Interviewer: The target is an O-methyltransferase domain-containing protein from Aspergillus: MTSSRHRSLKVPNSTYYLRRILRDYPEAQGIKILKNLRAVMAHDSQTLIDEMVLPGTNVPWQATLANLSLMVSMGGKERSKEQWETLAELSDLCVAEVHTYDKSDNFSVIVMELR

The starting minibinder is: QKLIVYPIPGLTRKQAVEFAKELGKLEKKGVDPEEAVPAALKKLAKKNPPDFDNLIIDPDDPDGIEIRPAAPAAPQ

The two are predicted to dock like this:
Amino acid sequence: MTSSRHRSLKVPNSTYYLRRILRDYPEAQGIKILKNLRAVMAHDSQTLIDEMVLPGTNVPWQATLANLSLMVSMGGKERSKEQWETLAELSDLCVAEVHTYDKSDNFSVIVMELR
Amino acid sequence: QKLIVYPIPGLTRKQAVEFAKELGKLEKKGVDPEEAVPAALKKLAKKNPPDFDNLIIDPDDPDGIEIRPAAPAAPQ
């Protein structure tokens, strides 16, 4: 534990931006990272997760070859929207919005807020 | 390696999306992420440069996050 006294300071109206961090961590470590951020979030704060958001975990049985190829080629580290929502919920956050800004690679901003 | 989390005051959700889009453009041009983040913030903060406290995440110590002030005189 580096310092609990730093966690007592909350920065109002802050946005915390994480780019391409959480894809390197399994769920348990992702929860710890997000809970540490949650501890410094004020009521009006938000956390922006800039990661790939895969098509849903319940891809229709008629899913195209392109969708299946993307899911297999990502190496299993990337998360669906449902998995991002689960990660947020387990960290006592909620996913407020998902904004896809690059459709070719499904890169998106996932907005997380305090519940 | 420690990860830098930028606490960015005052962004709307629309601005956050624009910030992420600019980062994506810079990444595709091969700009180093450590340089790309300040550049994207500067583009959004046209009136003033950003003045942020940095959060440092240690991915090898999941209990480890610290706030590092960006300037000696901490703003509110």
């Amino acid at each position: 534990m580096t310092s609990s006294r730093h966690r007592s300071l909350k920065v109002p109206n802050s946005t915390y931006y994480l780019r391409r961090i959480l894809r390197d961590y399994p769920e348990a470590q992702g929860i710890k990272i997000l809970k540490n951020l949650r501890a410094v979030m004020a009521h009006d704060s938000q956390t922006l997760i800039d990661e790939m958001v895969l098509p849903g975990t319940n891809v229709p049985w008629q899913a195209t070859l392109a969708n299946l190829s993307l899911m297999v080629s990502m190496g299993g580290k990337e998360r669906s929207k449902e998995q991002w929502e689960t990660l947020a919920e387990l960290s006592d956050l909620c996913v407020a919005e998902v904004h896809t800004y690059d459709k070719s690679d499904n890169f998106s901003v996932i907005v997380m807020e305090l519940r | 390696q420690k990860l830098i989390v930028y606490p960015i005051p005052g962004l709307t959700r629309k601005q956050a999306v624009e910030f992420a889009k600019e980062l994506g453009k810079l990444e595709k041009k091969g700009v180093d992420p450590e340089e790309a983040v300040p550049a994207a913030l500067k583009k959004l903060a046209k009136k003033n440069p950003p003045d942020f406290d940095n959060l440092i995440i240690d991915p090898d110590d999941p209990d480890g996050i610290e706030i590092r002030p960006a300037a000696p005189a901490a703003p509110q």

Designer: Every structure and binding change discussed here is a computational prediction, not an observation.

Interviewer: What does A20Q+K21H do? In the binder's first helix, Ala20 grazes target Tyr17, Arg19, Asp50, Tyr101 and Val109, while Lys21 rests on target Tyr101.

Designer: The pair is predicted to impair binding, and no reliable pose emerges. Glutamine may crowd alanine's space, but either substitution could be responsible.

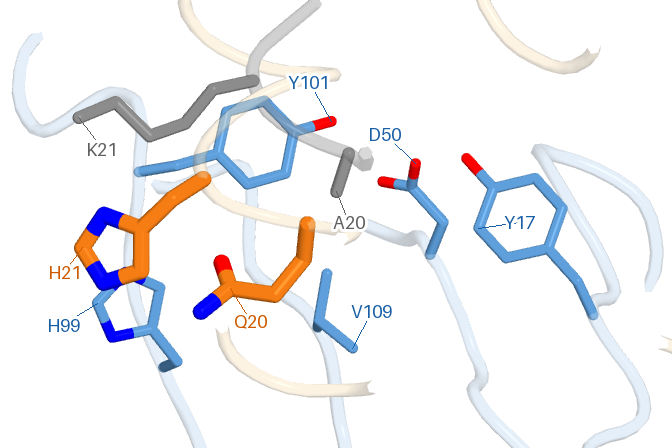
A20Q+K21H, with old side chains gray, new ones orange, and target residues including Tyr17, Asp50 and Tyr101 blue. Dashes in these pictures mark polar contacts in a single prediction; the text follows the consensus of the predictions, so the two can differ.

Interviewer: And I67V? Binder Ile67, on the third strand, only brushes target Leu9.

Designer: The predicted effect is neutral. Valine makes no lasting contact, but there is probably little to lose.

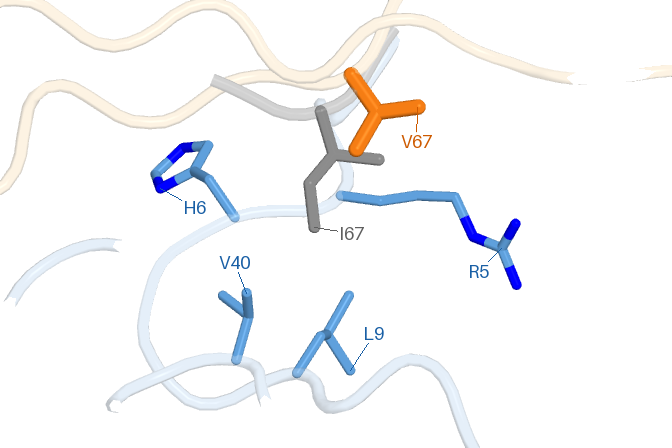
I67V with target Arg5, His6, Leu9 and Val40.

Interviewer: L3M+A20E changes binder Ala20 along with first-strand Leu3, which lies against target Ile21.

Designer: This mutant is computed to be strongly unfavorable, and its placement is uncertain. Glutamate could be cramped, or repelled by target Asp50, though methionine may also contribute.

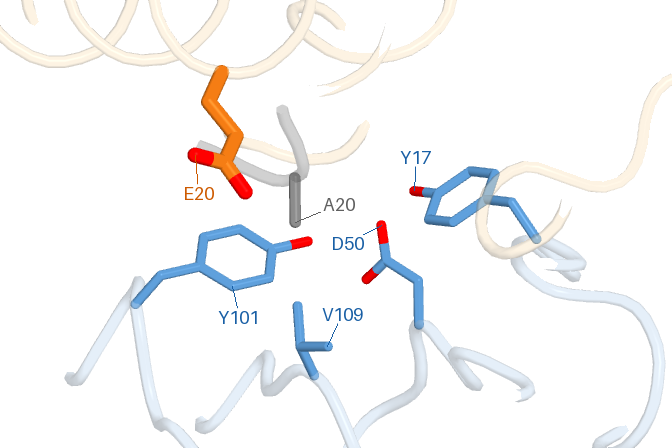
A20E overlaid on the earlier pose, with target Tyr17, Asp50, Tyr101 and Val109.

Interviewer: What about F19R, where the binder's helical Phe19 meets target Tyr17?

Designer: Predicted binding hardly changes. Arginine gives up that contact, while binder Lys28 gains a hydrogen bond to target Ser104 and binder Pro33 meets target Arg19, perhaps compensating.

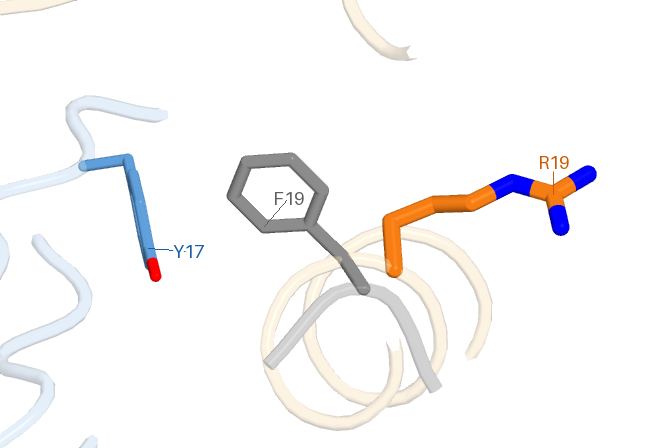
F19R with target Tyr17.

Interviewer: G10W replaces a binder loop glycine whose backbone hydrogen-bonds to that of target Asn13.

Designer: It is computed to be neutral. Tryptophan holds no steady contact, but neighboring binder Pro9 and Leu11 settle against target Val11 and Thr15, possibly offsetting the lost bond.

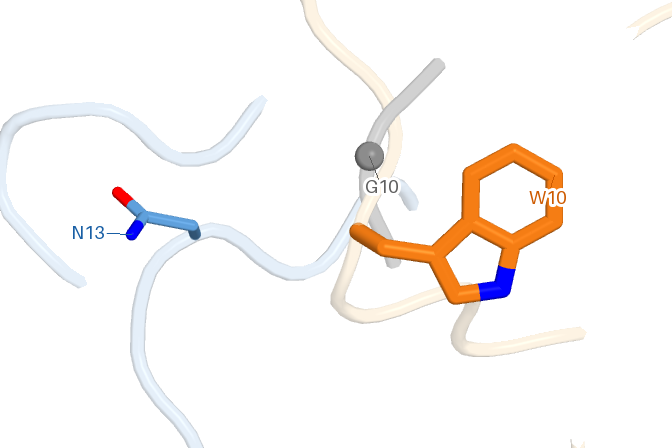
G10W with target Asn13.

Interviewer: How does L3V fare, shortening the binder side chain against target Ile21?

Designer: No real change in binding is predicted. Valine touches target Ile21 and Tyr25, so a smaller hydrophobic residue seems adequate.

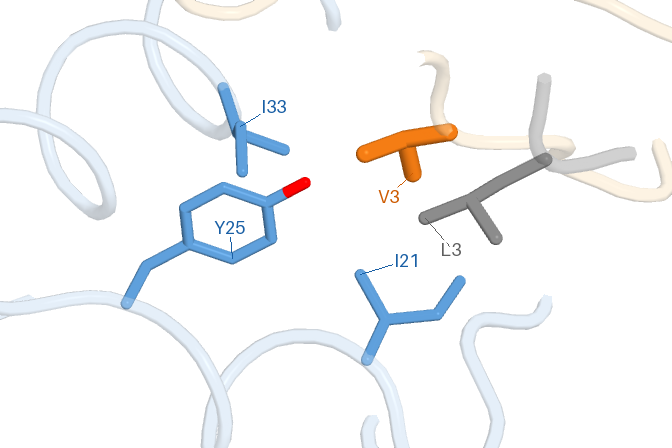
L3V with target Ile21, Tyr25 and Ile33.

Interviewer: Consider V5W+G10L+K21Y. The binder's first-strand Val5 contacts target Tyr16 and Leu18, Gly10 bonds to target Asn13, and Lys21 meets target Tyr101.

Designer: The predicted effect is strongly negative, with no dependable pose. Since position 10 tolerates tryptophan, bulk at 5 or 21 seems the likelier cause. The starting design remains the current lead.

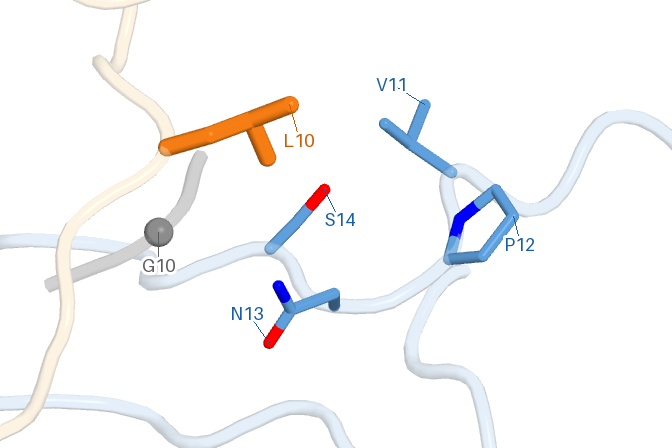
G10L overlaid on the earlier pose, with target Val11, Pro12, Asn13 and Ser14.

Interviewer: What does K21I do to that helix position beside target Tyr101?

Designer: It is predicted to improve binding and becomes the current lead. Isoleucine keeps target Tyr101 and adds Val109. A branched, uncharged side chain probably suits these nonpolar strand surfaces better than flexible lysine.

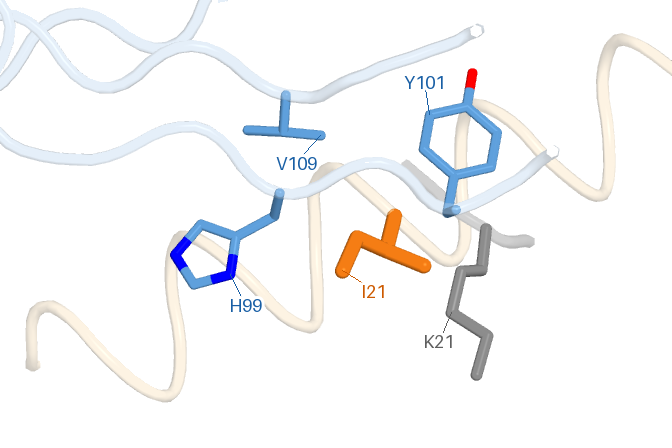
K21I with target His99, Tyr101 and Val109.

Interviewer: E27M replaces a glutamate in the binder helix that lies against target Arg19 and forms a salt bridge with it.

Designer: The substitution is computed to be favorable and is carried forward. Methionine still lies along Arg19, and binder Ala16 gains target Gln46, although binder Tyr6 loses its backbone bond to target Tyr17. Packing may matter more than charge here, since methionine sheds water more cheaply than glutamate.

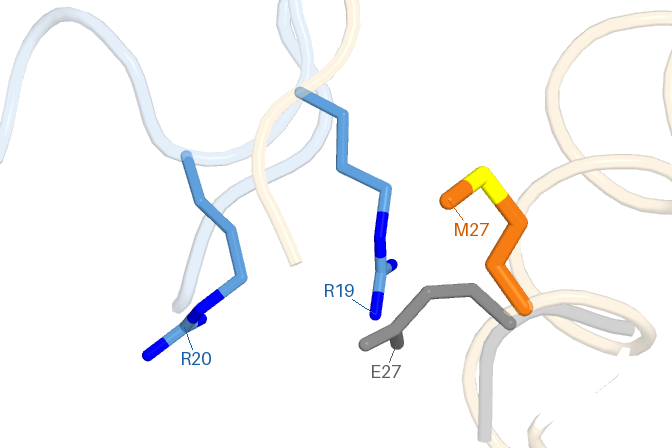
E27M with target Arg19 and Arg20.

Interviewer: And L3I+P7M+G64D? On the binder's first strand, Leu3 now touches target Tyr17 and bonds to target Arg19's backbone, while Pro7 meets target Tyr16. Binder loop residue Gly64 has no stable partner.

Designer: Together they are predicted to boost binding, and all join the current lead. Ile3 nestles among target Ile21, Tyr25 and Ile33; Met7 spans target Leu9, Ser14 and Tyr16; Asp64 skims target Arg5. Binder Tyr6 also regains its backbone bond. Broader hydrophobic coverage may explain the gain, but no single substitution can claim it.

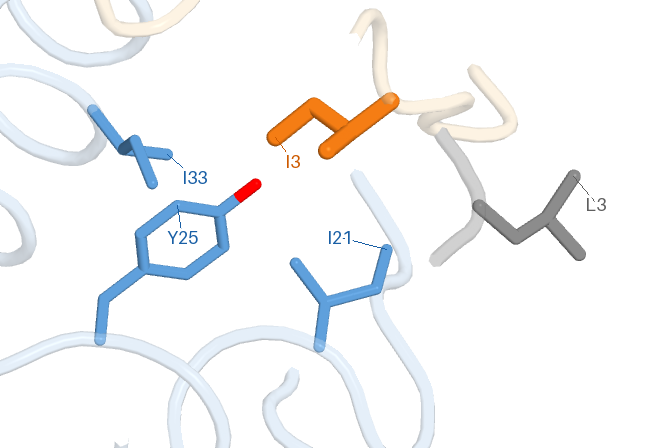
L3I, with the old binder overlaid on the new pose, beside target Ile21, Tyr25 and Ile33.

Interviewer: I3V+E66S trims binder Ile3 in that patch and replaces third-strand Glu66, which just reaches target Ser3.

Designer: The predicted effect is negligible, so neither is kept. Valine retains target Ile21 and Tyr25 but loses Ile33, and serine finds no regular partner. The lost contacts appear dispensable.

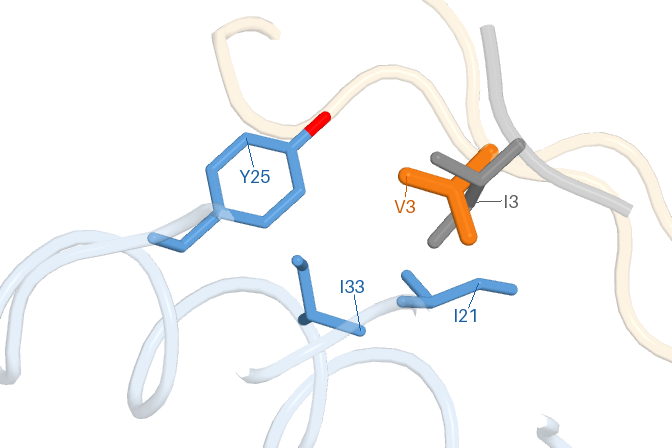
I3V with target Ile21, Tyr25 and Ile33.

Interviewer: What of V5Q+L23W+I65H? Binder Val5 contacts target Tyr16, Leu18 and Leu37, helical Leu23 meets target Tyr17, and loop residue Ile65 meets target Asn36.

Designer: This mutant is predicted to diminish binding. The binder shifts, with Gln5 replacing Tyr6 as the backbone partner of target Tyr17. Trp23 still touches that target tyrosine, while His65 disengages. A polar residue at 5 may fit the hydrophobic patch poorly, though its effect is not isolated.

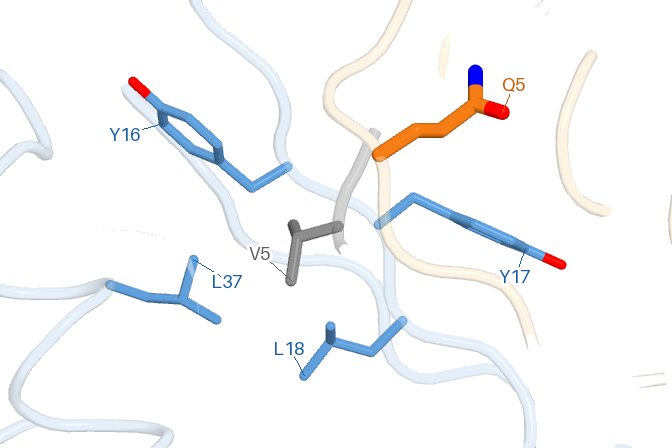
V5Q with target Tyr16, Tyr17, Leu18 and Leu37.

Interviewer: L11E changes a binder loop leucine whose backbone pairs with target Asn13.

Designer: It is computed to be unfavorable. Glutamate keeps a hydrogen bond to Asn13, but binder Gly10 loses its own, and binder Arg13 trades packing against target Glu97 for other contacts. The added charge may unsettle the loop. The current lead stands.

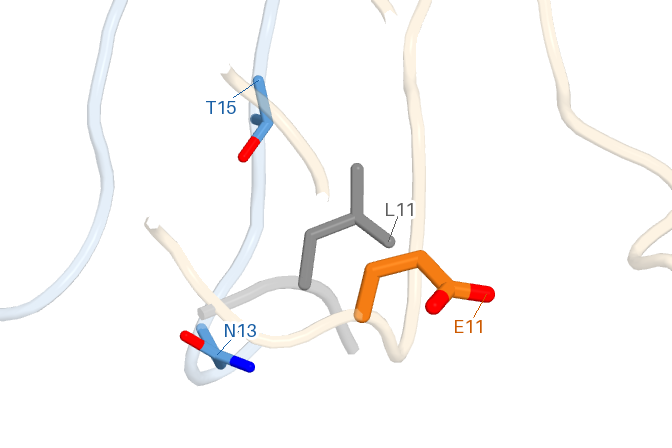
L11E with target Asn13 and Thr15.

Interviewer: How about L23A+D63E? Binder Leu23 rests on target Tyr17, and loop residue Asp63 lightly contacts target Arg5 and Asn36.

Designer: The predicted effect is positive, making this the current lead. Ala23 still meets target Tyr17, and Glu63 grazes target Arg7 and Asn36. Binder Met27 and Pro62 gain target Tyr17 and Asn36, respectively, while a few other contacts lapse. Alanine may make room for methionine, but the two substitutions cannot be separated.

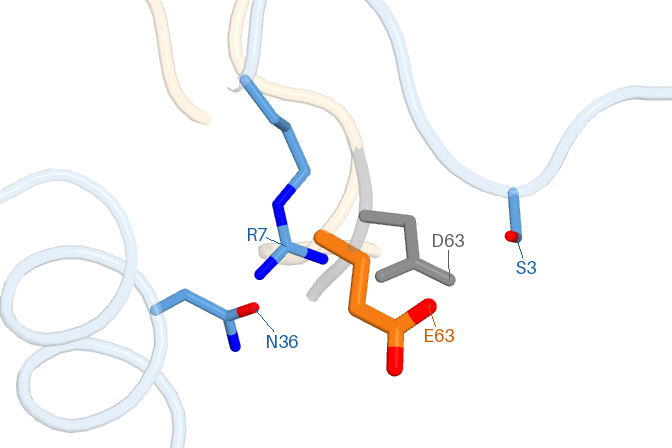
D63E with target Ser3, Arg7 and Asn36.

Interviewer: What happens with Y6I? The binder's first-strand Tyr6 holds target Tyr17 through both packing and a backbone hydrogen bond.

Designer: It is predicted to impair binding severely. Isoleucine preserves both interactions, yet the binder moves: its Ile3 loses target Tyr25 and Ile33, and its Ala23 loses target Tyr17. The local contacts do not explain this; perhaps the aromatic ring helps orient the binder.

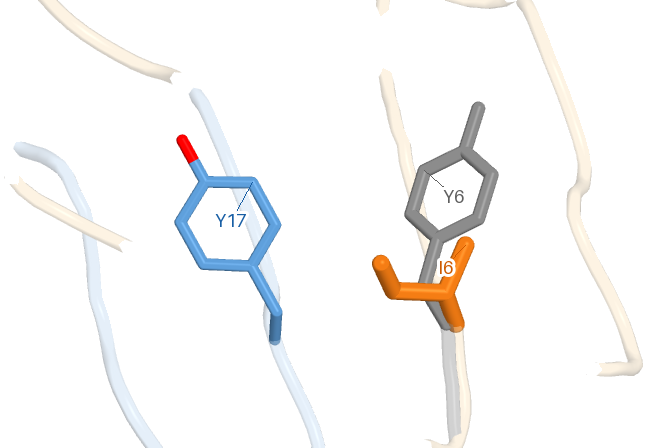
Y6I with target Tyr17.

Interviewer: Take L11R+R13P. Binder Leu11 now only brushes target Asn13, Thr15 and Gln46. Arg13, in the binder helix, forms salt bridges with target Glu97 and Glu113, hydrogen-bonds to Gln46 and leans on Val111.

Designer: The pair is predicted to diminish binding sharply. Arg11 pairs with target Asn13's backbone, but Pro13 merely rests against target Gln46. Losing the salt bridges is a plausible cause, and proline may distort the helix, although Arg11 could share the blame.

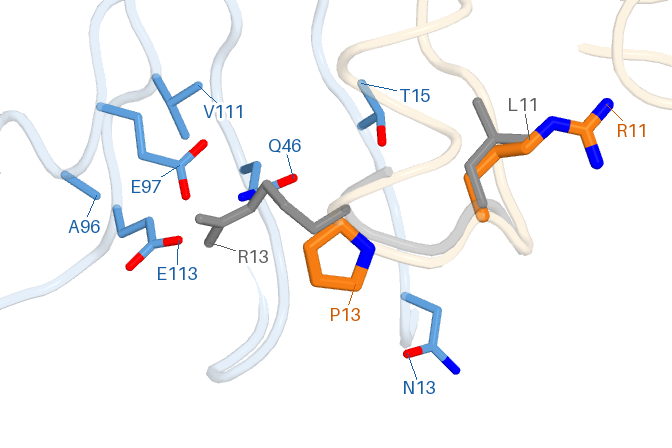
L11R+R13P with target residues including Asn13, Gln46, Glu97 and Glu113.

Interviewer: And I67S, with binder Ile67 now lying against target His6 and Leu9?

Designer: Binding is predicted to stay about level, so isoleucine remains. Serine lets go of both, while binder Ala16 and Ala20 gain target Gln46 and Leu48. This third-strand contact seems optional.

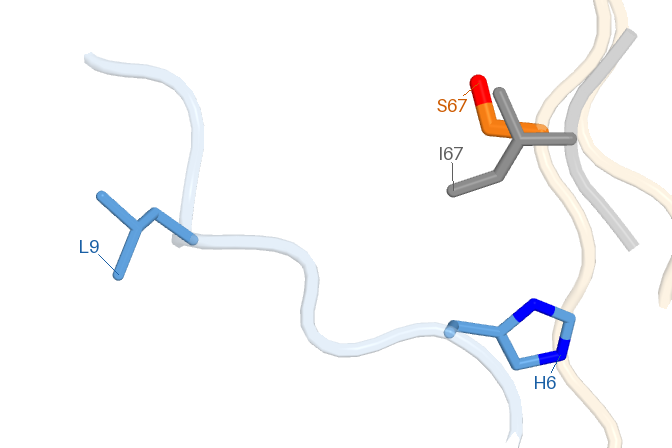
I67S with target His6 and Leu9.

Interviewer: K28E reverses a charge in the binder helix, where Lys28 forms salt bridges with target Asp102 and Asp105 and touches Phe107.

Designer: It is computed to be neutral and is not kept. Glutamate stays against target Phe107 and pairs with Arg19 and Arg20 instead. With acidic and basic target residues nearby, either charge apparently finds partners.

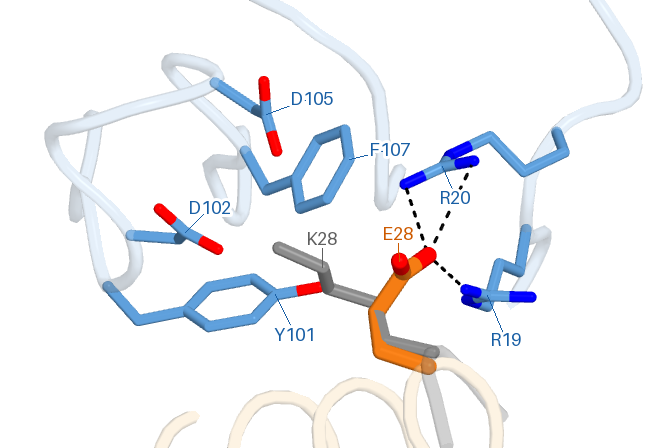
K28E with target residues including Arg19, Arg20, Asp102, Asp105 and Phe107.

Interviewer: Which design comes out best overall?

Designer: The one carrying L3I+P7M+K21I+L23A+E27M+D63E+G64D. That combination is predicted to improve binding greatly over the start, with a confidently modelled interface. Its sequence is: QKIIVYMIPGLTRKQAVEFAIEAGKLMKKGVDPEEAVPAALKKLAKKNPPDFDNLIIDPDDPEDIEIRPAAPAAPQ

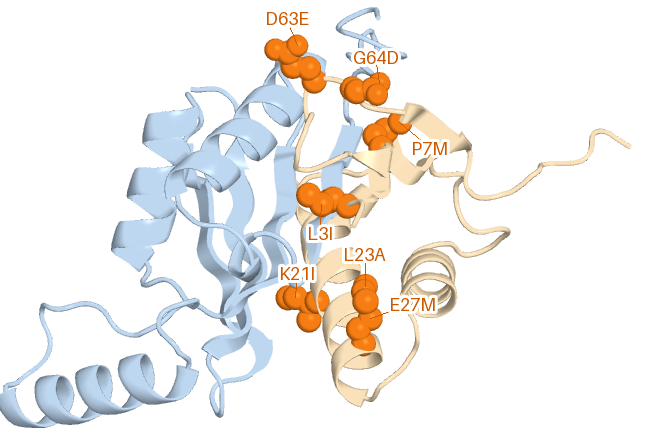
The final complex, with the target pale blue, the binder pale orange, and side chains that differ from the start as orange spheres.

Interviewer: What does this target want from a binder?

Designer: The predictions favor a strand and loop whose backbone, at binder positions 6, 8 and 10, pairs with target Tyr17, Thr15 and Asn13. They favor tyrosine at 6 and moderately sized hydrophobic residues around it: isoleucine or valine at 3 for target Ile21 and Tyr25, valine at 5 for target Tyr16, Leu18 and Leu37, and possibly methionine at 7.

Along the binder helix, they favor arginine at 13 facing target Glu97 and Glu113, alanine at 20 and perhaps 23, isoleucine at 21 against target Tyr101, and methionine at 27 along target Arg19. Binder positions 10, 19, 28 and 67 look more tolerant.

They argue against isoleucine at 6 and glutamate at 11. Less certainly, because the evidence comes from combined substitutions, they also discourage larger polar residues at 20, tryptophan or glutamine at 5, and proline at 13.